Scientist: The binder covers a stretch of strands, helices and loops on a bacterial DUF4412 domain-containing protein, where hydrophobic side chains lie among charged ones. It is a 94-residue minibinder.

Target sequence: MLCTAAAAVFSAPLSHAAAPDFEHVFSTRGEPPATHFQATYLAGGAEHHVEVWRDGERRIRRRTDDKAESFAVRAAGSPDYRLSVLDLGKKIRTDIDRDNLYRIGQFTDWFDLGHGLRHPKGDYRLVPAATPHGAAHAIGACEWVALVQGTQTTHVCWSATAKLPLLIQGADGRIVWRVTSVDHKAIPDRVFAIHDAGFIRNDANADIERD

Starting binder: MTRAEKFRKLLLGFFEFVQKKYGDDPSPEQVEESIDEFLEEFAKNPEGKKILEALRGPNPYNEEFYRLFYLYVFLFTYFFPLSPRELLLYLSSN

Structure prediction before any mutation:
Amino acid sequence: MLCTAAAAVFSAPLSHAAAPDFEHVFSTRGEPPATHFQATYLAGGAEHHVEVWRDGERRIRRRTDDKAESFAVRAAGSPDYRLSVLDLGKKIRTDIDRDNLYRIGQFTDWFDLGHGLRHPKGDYRLVPAATPHGAAHAIGACEWVALVQGTQTTHVCWSATAKLPLLIQGADGRIVWRVTSVDHKAIPDRVFAIHDAGFIRNDANADIERD
Amino acid sequence: MTRAEKFRKLLLGFFEFVQKKYGDDPSPEQVEESIDEFLEEFAKNPEGKKILEALRGPNPYNEEFYRLFYLYVFLFTYFFPLSPRELLLYLSSN
């Protein structure tokens, strides 16, 4: 009986190879020092446009539909950051630290601010995937991954070079996120300057911490 | 409850209201238009009224409260394409 002891040993390590987790599949290791990208996404049956400038370690600027801007700043490698959110229509600027943003909701990691993906809440699986049938063409090379949550599957085409999802296909087969341009040219400091002349300033930290 | 906890309950109530009214794919305009209606509905419940009074105070036009509440609505509407279902998961996990 050559396999008796071997079968018992093999069932655990061979049958339970660690599934890749979100951080390993969507790794930011080796992220370019600068990334500037534009994307479109679907919400409420309409297409929205976003432009992002990412200094991969310290600063993120995001502009959506010429209606909203955000600026996130941190010390390199710190989980802590300050977010400044600008309502361009109402001319209101709100500042909040990650700690206080996190006390209200848990979606606000640095990765979530600048990569077009969010760490899923609850149980999930990540599985390598073939190109989905009928998928749109990405603007560059990327690798398809299926994100499974319950009965729903989202397909993500991740660019390990750009550290971006170039396409995301929702569970219903629609493209819900598409990167339309990417470059890695150095970003001048003035791009991260906040232009808030005439804005009302709101310090959300002071309000939330007022216990 | 802390102010953050009260505020999270307010936001939970709001996105539950939006989800009931529009399902999981509201437009940004539909979300923004729901704020005043929601605040009226939220105040009908004694617990909701108590939370709203604690956050907003005696002045129904408290600008600080509206800016903070609006910040989160704005953030969820324009920075992440989160459905109300996903938002409720994020808000409930704390």
């Amino acid at each position: 009986m050559l396999c008796t002891a071997a079968a018992a040993v093999f069932s655990a390590p061979l049958s339970h190879a660690a599934a890749p987790d979100f951080e390993h599949v969507f790794s930011t290791r080796g992220e370019p020092p600068a990334t500037h990208f534009q994307a479109t996404y679907l919400a409420g049956g309409a297409e929205h446009h976003v432009e992002v400038w990412r200094d991969g370690e310290r600063r993120i600027r995001r502009r959506t539909d010429d209606k909203a801007e955000s600026f996130a700043v941190r010390a390199a490698g710190s989980p802590d950051y300050r977010l400044s959110v600008l309502d361009l229509g109402k001319k209101i600027r709100t500042d909040i630290d990650r700690d206080n943003l996190y006390r209200i909701g848990q979606f606000t990691d640095w990765f979530d601010l600048g990569h077009g993906l969010r760490h899923p809440k609850g149980d999930y699986r990540l599985v390598p995937a073939a190109t989905p049938h009928g998928a749109a063409h990405a603007i560059g090379a990327c690798e398809w991954v299926a994100l499974v949550q319950g009965t729903q599957t989202t397909h993500v085409c991740w660019s390990a070079t750009a550290k971006l999802p170039l396409l995301i296909q929702g569970a219903d087969g629609r493209i819900v996120w598409r990167v339309t341009s990417v470059d890695h040219k150095a970003i001048p400091d003035r791009v991260f300057a906040i232009h808030d002349a005439g804005f009302i300033r709101n310090d959300a930290n002071a309000d939330i911490e007022r216990d | 409850m802390t102010r953050a906890e009260k505020f999270r309950k307010l936001l939970l109530g709001f996105f539950e209201f939006v989800q009931k009214k529009y399902g999981d794919d509201p437009s940004p305009e539909q979300v923004e238009e729901s704020i005043d209606e929601f605040l009226e509905e939220f105040a009908k419940n004694p617990e909701g009224k108590k939370i709203l009074e604690a956050l907003r105070g005696p002045n129904p036009y408290n600008e600080e409260f509206y800016r903070l509440f609006y910040l989160y609505v704005f953030l969820f509407t324009y920075f992440f394409p989160l459905s109300p279902r996903e938002l409720l998961l994020y808000l409930s996990s704390n």

Colleague: All structures and binding effects here are computed, with none measured. Each round mutates the parent, meaning the best design so far.

Scientist: In binder helix 4, Arg67 rests against the target's Ile92 and Ile200. Is the Arg67→Asn variant predicted to be a stronger binder?

Colleague: No, it is predicted to bind about as well, so the parent stays. Asparagine keeps only the Ile92 contact, suggesting that reaching Ile200 adds little.

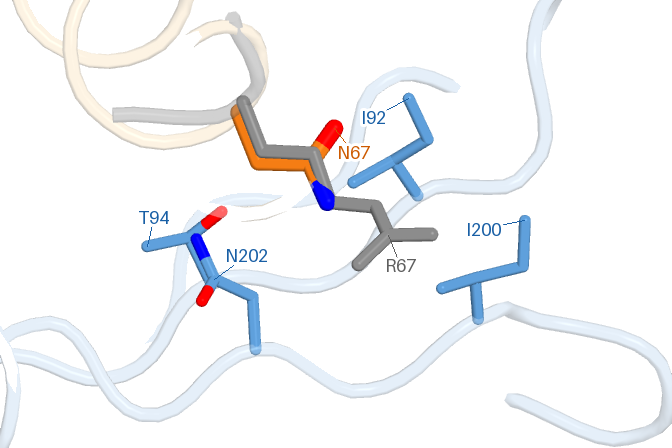
Arg67→Asn, with the old side chain gray, the new one orange, and target residues including Ile92 and Ile200 blue. Dashes in these pictures mark polar contacts in a single prediction; a bond that most other predictions lack is treated as absent in the text.

Scientist: Phe79, also in helix 4, lies against target Arg62 and Ser70. Up, down, or flat: how does Phe79→Val affect predicted binding?

Colleague: Up, by a lot, and this becomes the parent. Val79 still touches Ser70, and its backbone now hydrogen-bonds to Arg62. A smaller side chain probably lets the main chain settle against the target's strand.

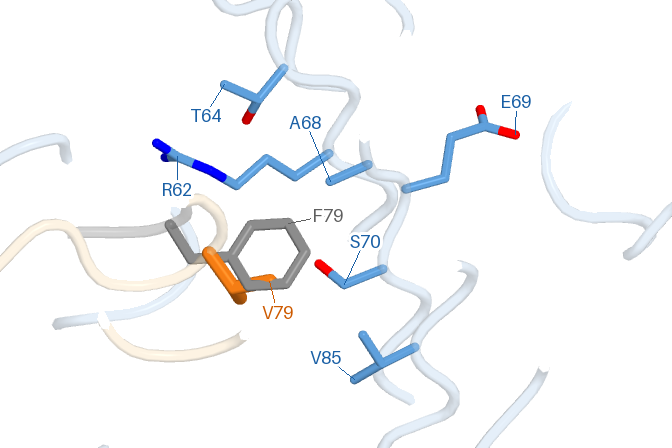
Phe79→Val beside target Arg62, Ser70 and Val85.

Scientist: The binder's loop residue Phe80 touches target Phe107, Thr108 and Leu113. Does Phe80→Met improve modelled binding?

Colleague: No, it stays about the same, and Phe80 remains. Methionine keeps Thr108 and Leu113 but loses Phe107, so a flexible hydrophobic chain seems an adequate substitute.

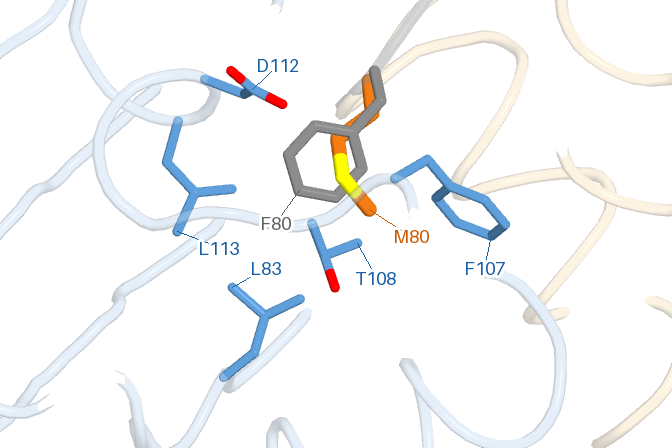
Phe80→Met near target Phe107, Thr108 and Leu113.

Scientist: Arg8 in binder helix 1 touches target Ile104, while Phe74 in helix 4 covers target Ala68, Val85, Leu86 and Asp87. Is Arg8→Phe/Phe74→Tyr expected to bind more strongly?

Colleague: No, it is predicted to be far weaker and is dropped. Phe8 only grazes Ile104. Tyr74 contacts and hydrogen-bonds to Asp87 but loses its other partners. Its hydroxyl may pull the ring off a hydrophobic patch, though either mutation could be responsible.

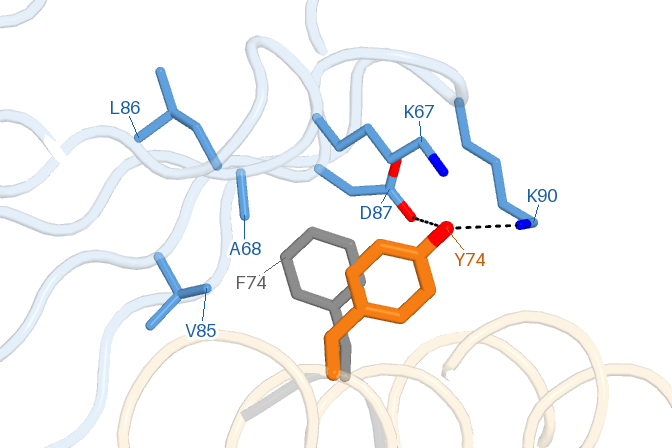
Phe74→Tyr among target Ala68, Val85 and Asp87.

Scientist: Leu75 in binder helix 4 sits on target Val85. Does Leu75→Phe send predicted binding up, down, or leave it flat?

Colleague: Flat, so leucine stays. The ring meets target Leu83 and Phe107 instead, while binder Phe80 loses target Leu113. This looks like an even exchange of hydrophobic contacts.

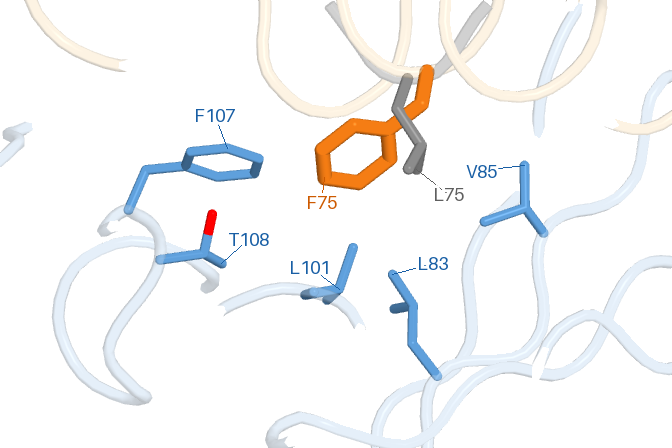
Leu75→Phe with target Leu83, Val85 and Phe107.

Scientist: In the binder's loops, Thr2 brushes target Asp211, and Pro26 brushes target Ala43 and Gly44. Does Thr2→Lys/Pro26→His help computed binding?

Colleague: No, it is far worse, and neither is kept. Lys2 has no stable partner, and His26 grazes Gly44. Elsewhere, binder Leu75 loses target Val85, and binder Val79 loses its backbone bond to target Arg62. Replacing a rigid proline might shift the binder, but the local contacts don't explain the drop or single out either mutation.

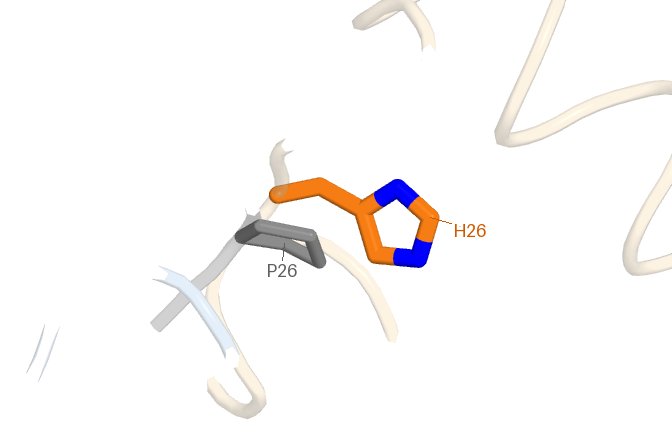
Pro26→His, with no target residue near enough to draw.

Scientist: The binder's terminal Asn94 just skims target Gln106. Is Asn94→Ser a stronger binder in the predictions?

Colleague: No, it does about as well, leaving the parent unchanged. Serine skims Gln106 too, probably too lightly to matter.

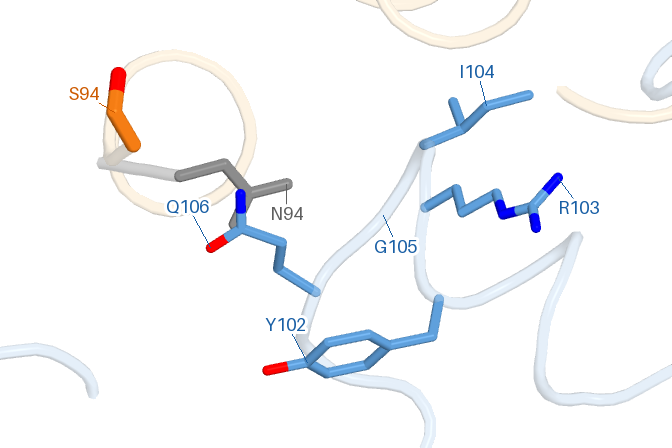
Asn94→Ser near target Gly105 and Gln106.

Scientist: In binder helix 4, Leu71 touches target Val85 and Thr94, and Tyr72 touches target Ile96, Leu101 and Ile104. Up, down, or flat for Leu71→Phe/Tyr72→Phe?

Colleague: Predicted binding goes up, and both join the parent. Phe71 adds target Ile96, while Phe72 trades Leu101 for target Ile208. Target Val85 gains binder Val79 and loses binder Leu75, and polar links to target Gly45 and Lys67 disappear. Plain aromatic rings plausibly suit this isoleucine-rich surface, although neither mutation can take the credit alone.

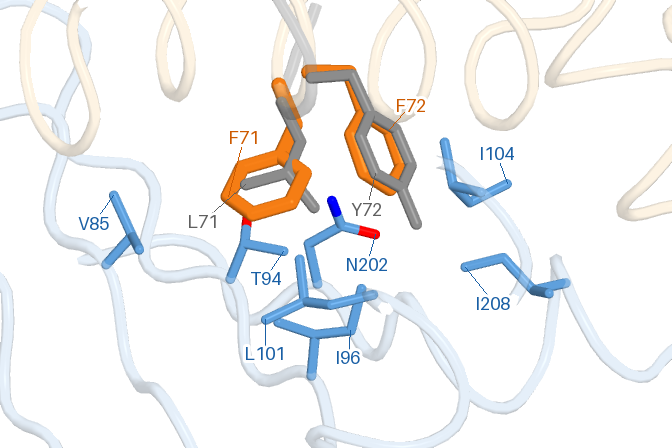
Leu71→Phe/Tyr72→Phe with target Val85, Ile96, Ile104 and Ile208.

Scientist: Along that helix, Phe76 touches target Phe107. Binder Tyr78 lies on target Thr64, Lys67 and Ala68, with backbone hydrogen bonds to Arg62 and Thr64. Does Phe76→Trp/Tyr78→Glu improve predicted binding?

Colleague: No, it stays about the same, so neither is adopted. Trp76 adds target Gly105, and Glu78 swaps the tyrosine's contacts for a salt bridge to Lys67. Binder Val79 loses its packing, so gains and losses may cancel.

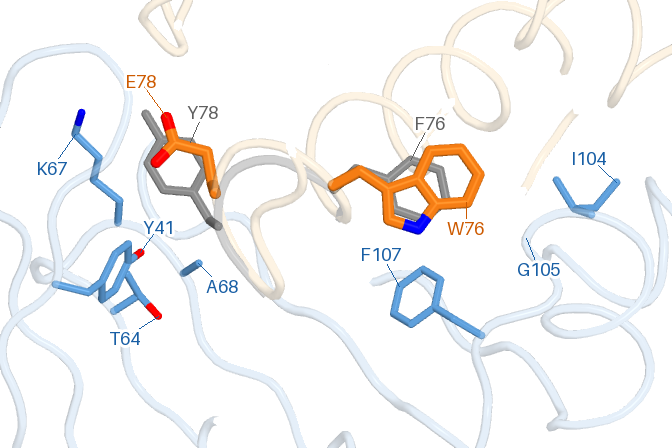
Phe76→Trp/Tyr78→Glu with target Lys67, Gly105 and Phe107.

Scientist: Binder Arg67 now leans on target Ile92 and Asn202. Is Arg67→Lys expected to bind more strongly?

Colleague: No, about as well, and the parent stands. Lysine keeps the charge but only brushes Asn202, again suggesting that arginine's packing is dispensable.

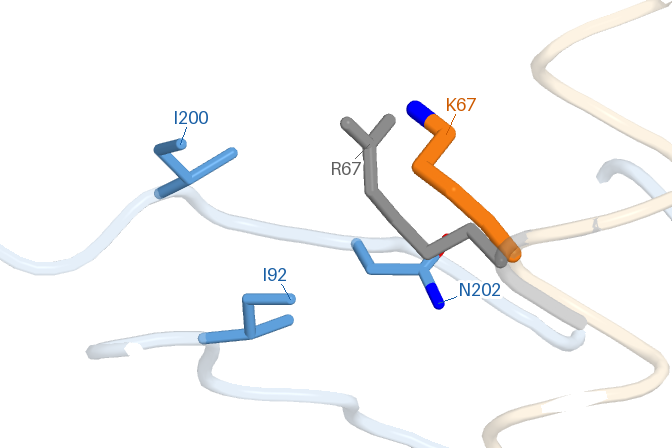
Arg67→Lys near target Ile92 and Asn202.

Scientist: Take that same Arg67 together with Tyr78, which lies over target Thr64, Lys67 and Ala68. Is modelled binding up, down, or flat with Arg67→Gln/Tyr78→Lys?

Colleague: Flat, and neither carries forward. Gln67 grazes target Asn202, and Lys78 retains only the backbone bond to Thr64. Several other contacts rearrange, perhaps making up for the missing ring.

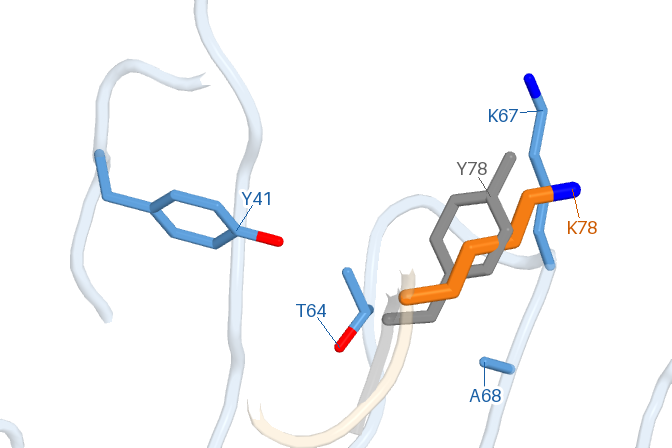
Tyr78→Lys beside target Thr64, Lys67 and Ala68.

Scientist: Leu82, in a binder loop, rests on target Arg118. Does Leu82→Glu make it bind better?

Colleague: No, predicted binding hardly changes, so leucine stays. Glu82 forms a salt bridge with Arg118, but the attraction may only repay the cost of drawing both charges away from water.

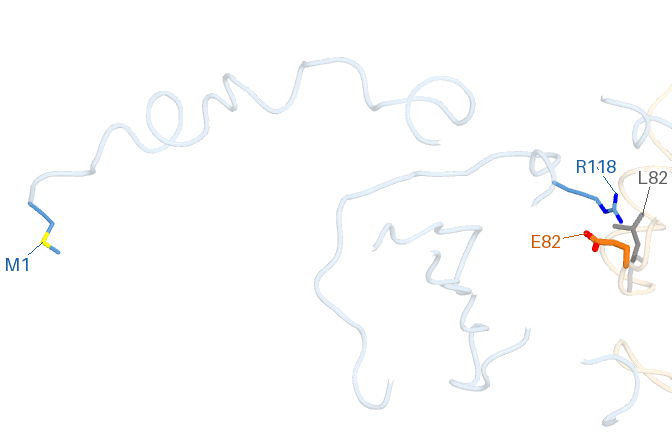
Leu82→Glu with target Met1 and Arg118.

Scientist: Binder Val79 touches target Ser70 and Val85 and bonds to Arg62, while binder Phe80 now meets target Phe107 and Arg118. Is Val79→Ala/Phe80→Tyr predicted to be stronger?

Colleague: No, it comes out about level, and the parent holds. Ala79 keeps just the backbone bond. Tyr80 hydrogen-bonds to Ser70 and spreads over it and target Arg62, Leu83, Phe107 and Leu113, possibly filling space that alanine vacates.

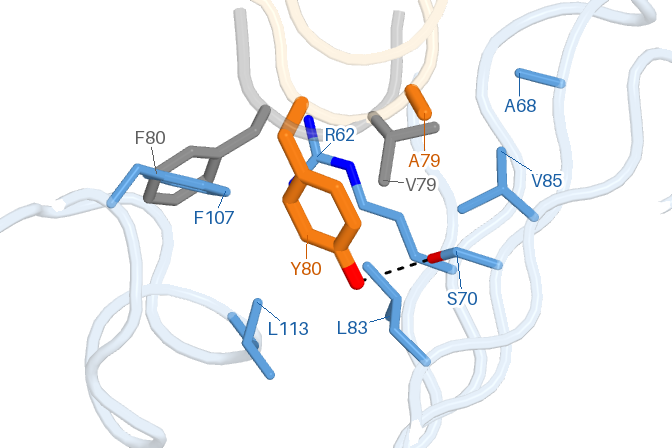
Val79→Ala/Phe80→Tyr among target Arg62, Ser70, Leu83 and Phe107.

Scientist: The binder's loop residue Asp25 hydrogen-bonds to the backbone of target Gly44, and binder Phe74 covers target Ala68, Val85 and Asp87. Up, down, or flat for Asp25→Pro/Phe74→Tyr?

Colleague: Predicted binding goes sharply down, and the pair is discarded. Pro25 makes a backbone bond with Gly44. Tyr74 bonds to the backbone of target Lys67 and keeps Ala68 and Asp87, but loses Val85. Both Tyr74 variants lose that contact and fare badly, which casts suspicion on the hydroxyl without isolating it.

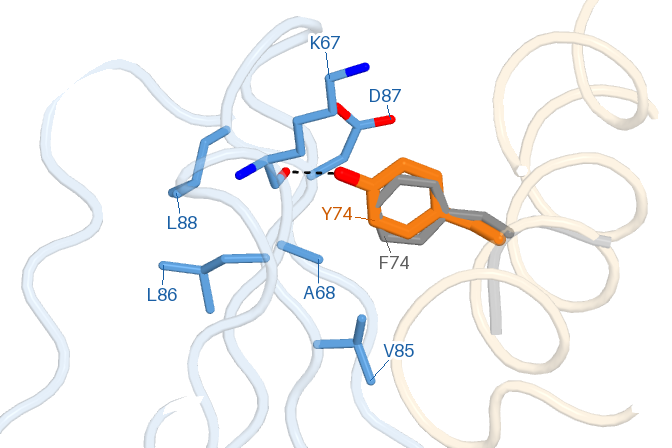
Phe74→Tyr beside target Lys67, Ala68, Val85 and Asp87.

Scientist: Phe7 in binder helix 1 touches target Ile104. Does Phe7→Val improve computed binding?

Colleague: No, it is much the same, and Phe7 stays. Valine still reaches Ile104, so a smaller hydrophobic group appears sufficient.

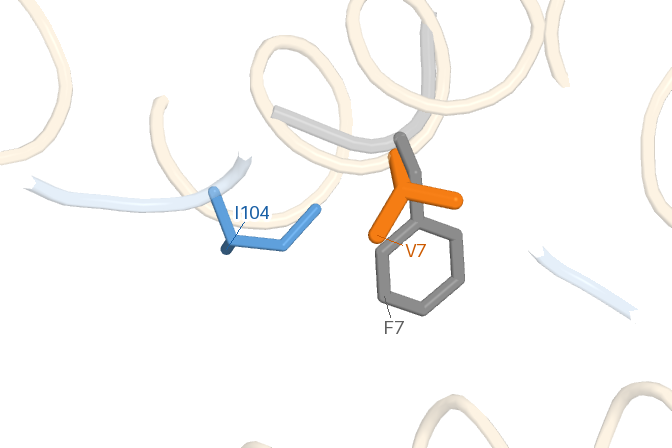
Phe7→Val next to target Ile104.

Scientist: In binder helix 4, Leu68 meets target Ala204 and Asp207, and Tyr70 meets target Lys90. Is Leu68→Ile/Tyr70→Arg a stronger binder?

Colleague: No, it is predicted to bind about as well, and neither is kept. Ile68 preserves both contacts. Arg70 puts a positive charge near Lys90, where water and side-chain flexibility may soften the repulsion.

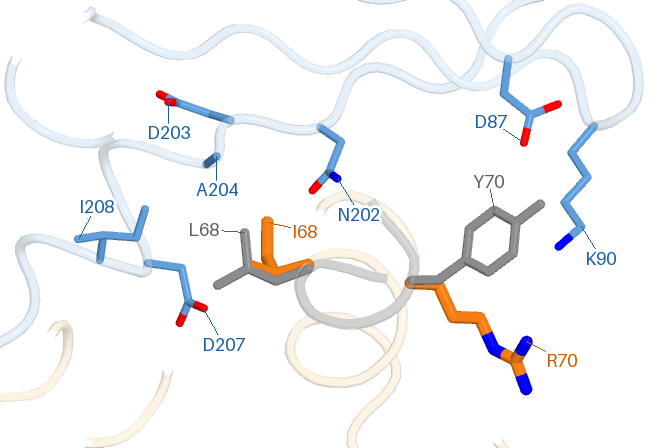
Leu68→Ile/Tyr70→Arg with target Lys90, Ala204 and Asp207.

Scientist: Back to binder Arg67, on target Ile92 and Asn202, and binder Asn94, skimming target Gln106. Is expected binding up, down, or flat with Arg67→Ala/Asn94→Tyr?

Colleague: Flat, so the parent is unchanged. Ala67 and Tyr94 make only glancing contact with Asn202 and Gln106 respectively. Side-chain size seems to matter little at either position.

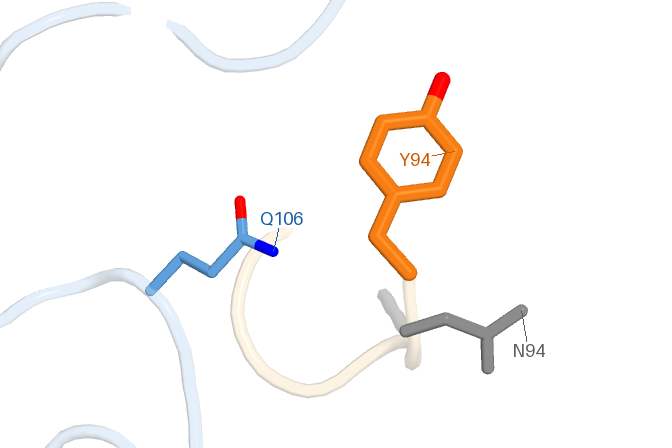
Asn94→Tyr near target Gln106.

Scientist: Arg3 in binder helix 1 lies against target Asp207 and the like-charged Arg210, making a salt bridge with Asp207 and a hydrogen bond to its backbone. Does Arg3→Lys help predicted binding?

Colleague: No, it stays about the same, and arginine remains. Lysine loses the packing and salt bridge but hydrogen-bonds to both residues' backbones. Less repulsion from Arg210 may offset the loss.

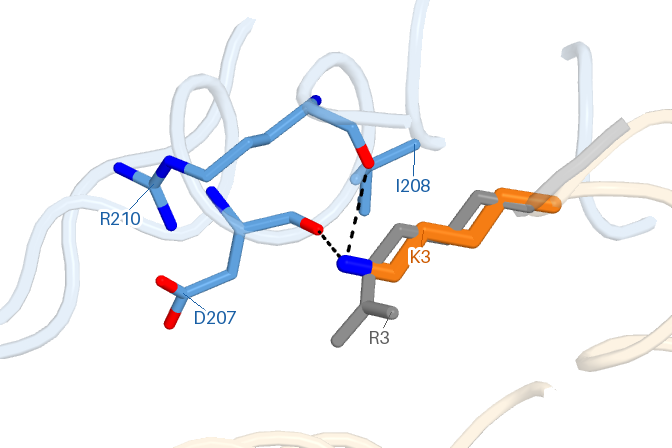
Arg3→Lys with target Asp207, Ile208 and Arg210.

Scientist: Which design ranks best overall?

Colleague: The Leu71→Phe/Tyr72→Phe/Phe79→Val variant, which is predicted to bind far better than the start and has a confidently modelled interface.

Its sequence: MTRAEKFRKLLLGFFEFVQKKYGDDPSPEQVEESIDEFLEEFAKNPEGKKILEALRGPNPYNEEFYRLFYFFVFLFTYVFPLSPRELLLYLSSN

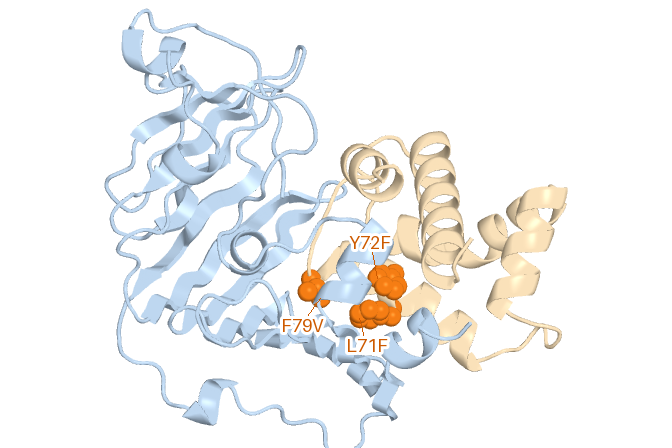
The whole final complex, with the target pale blue, the binder pale orange, and side chains that differ from the start as orange spheres.

Scientist: So what does this target want from a binder?

Colleague: The predictions favor a hydrophobic face on binder helix 4. Phenylalanines at 71 and 72 together cover target Val85, Thr94, Ile96, Ile104 and Ile208, and another at 74 covers target Ala68, Val85 and Asp87. At binder position 79 they favor a compact side chain such as valine, with the backbone bonded to target Arg62. Binder positions 7, 75 and 80 accept the other hydrophobic residues tried, while 67 and 94 tolerate varied chemistry.

They disfavor a bulky phenylalanine at 79. Tyrosine at 74, its partner mutations and Thr2→Lys/Pro26→His are also best avoided, although that evidence comes only from pairs. Variants with new salt bridges to target Lys67 or Arg118 show no predicted gain, so well-fitted nonpolar packing appears to count for more than added charge pairs.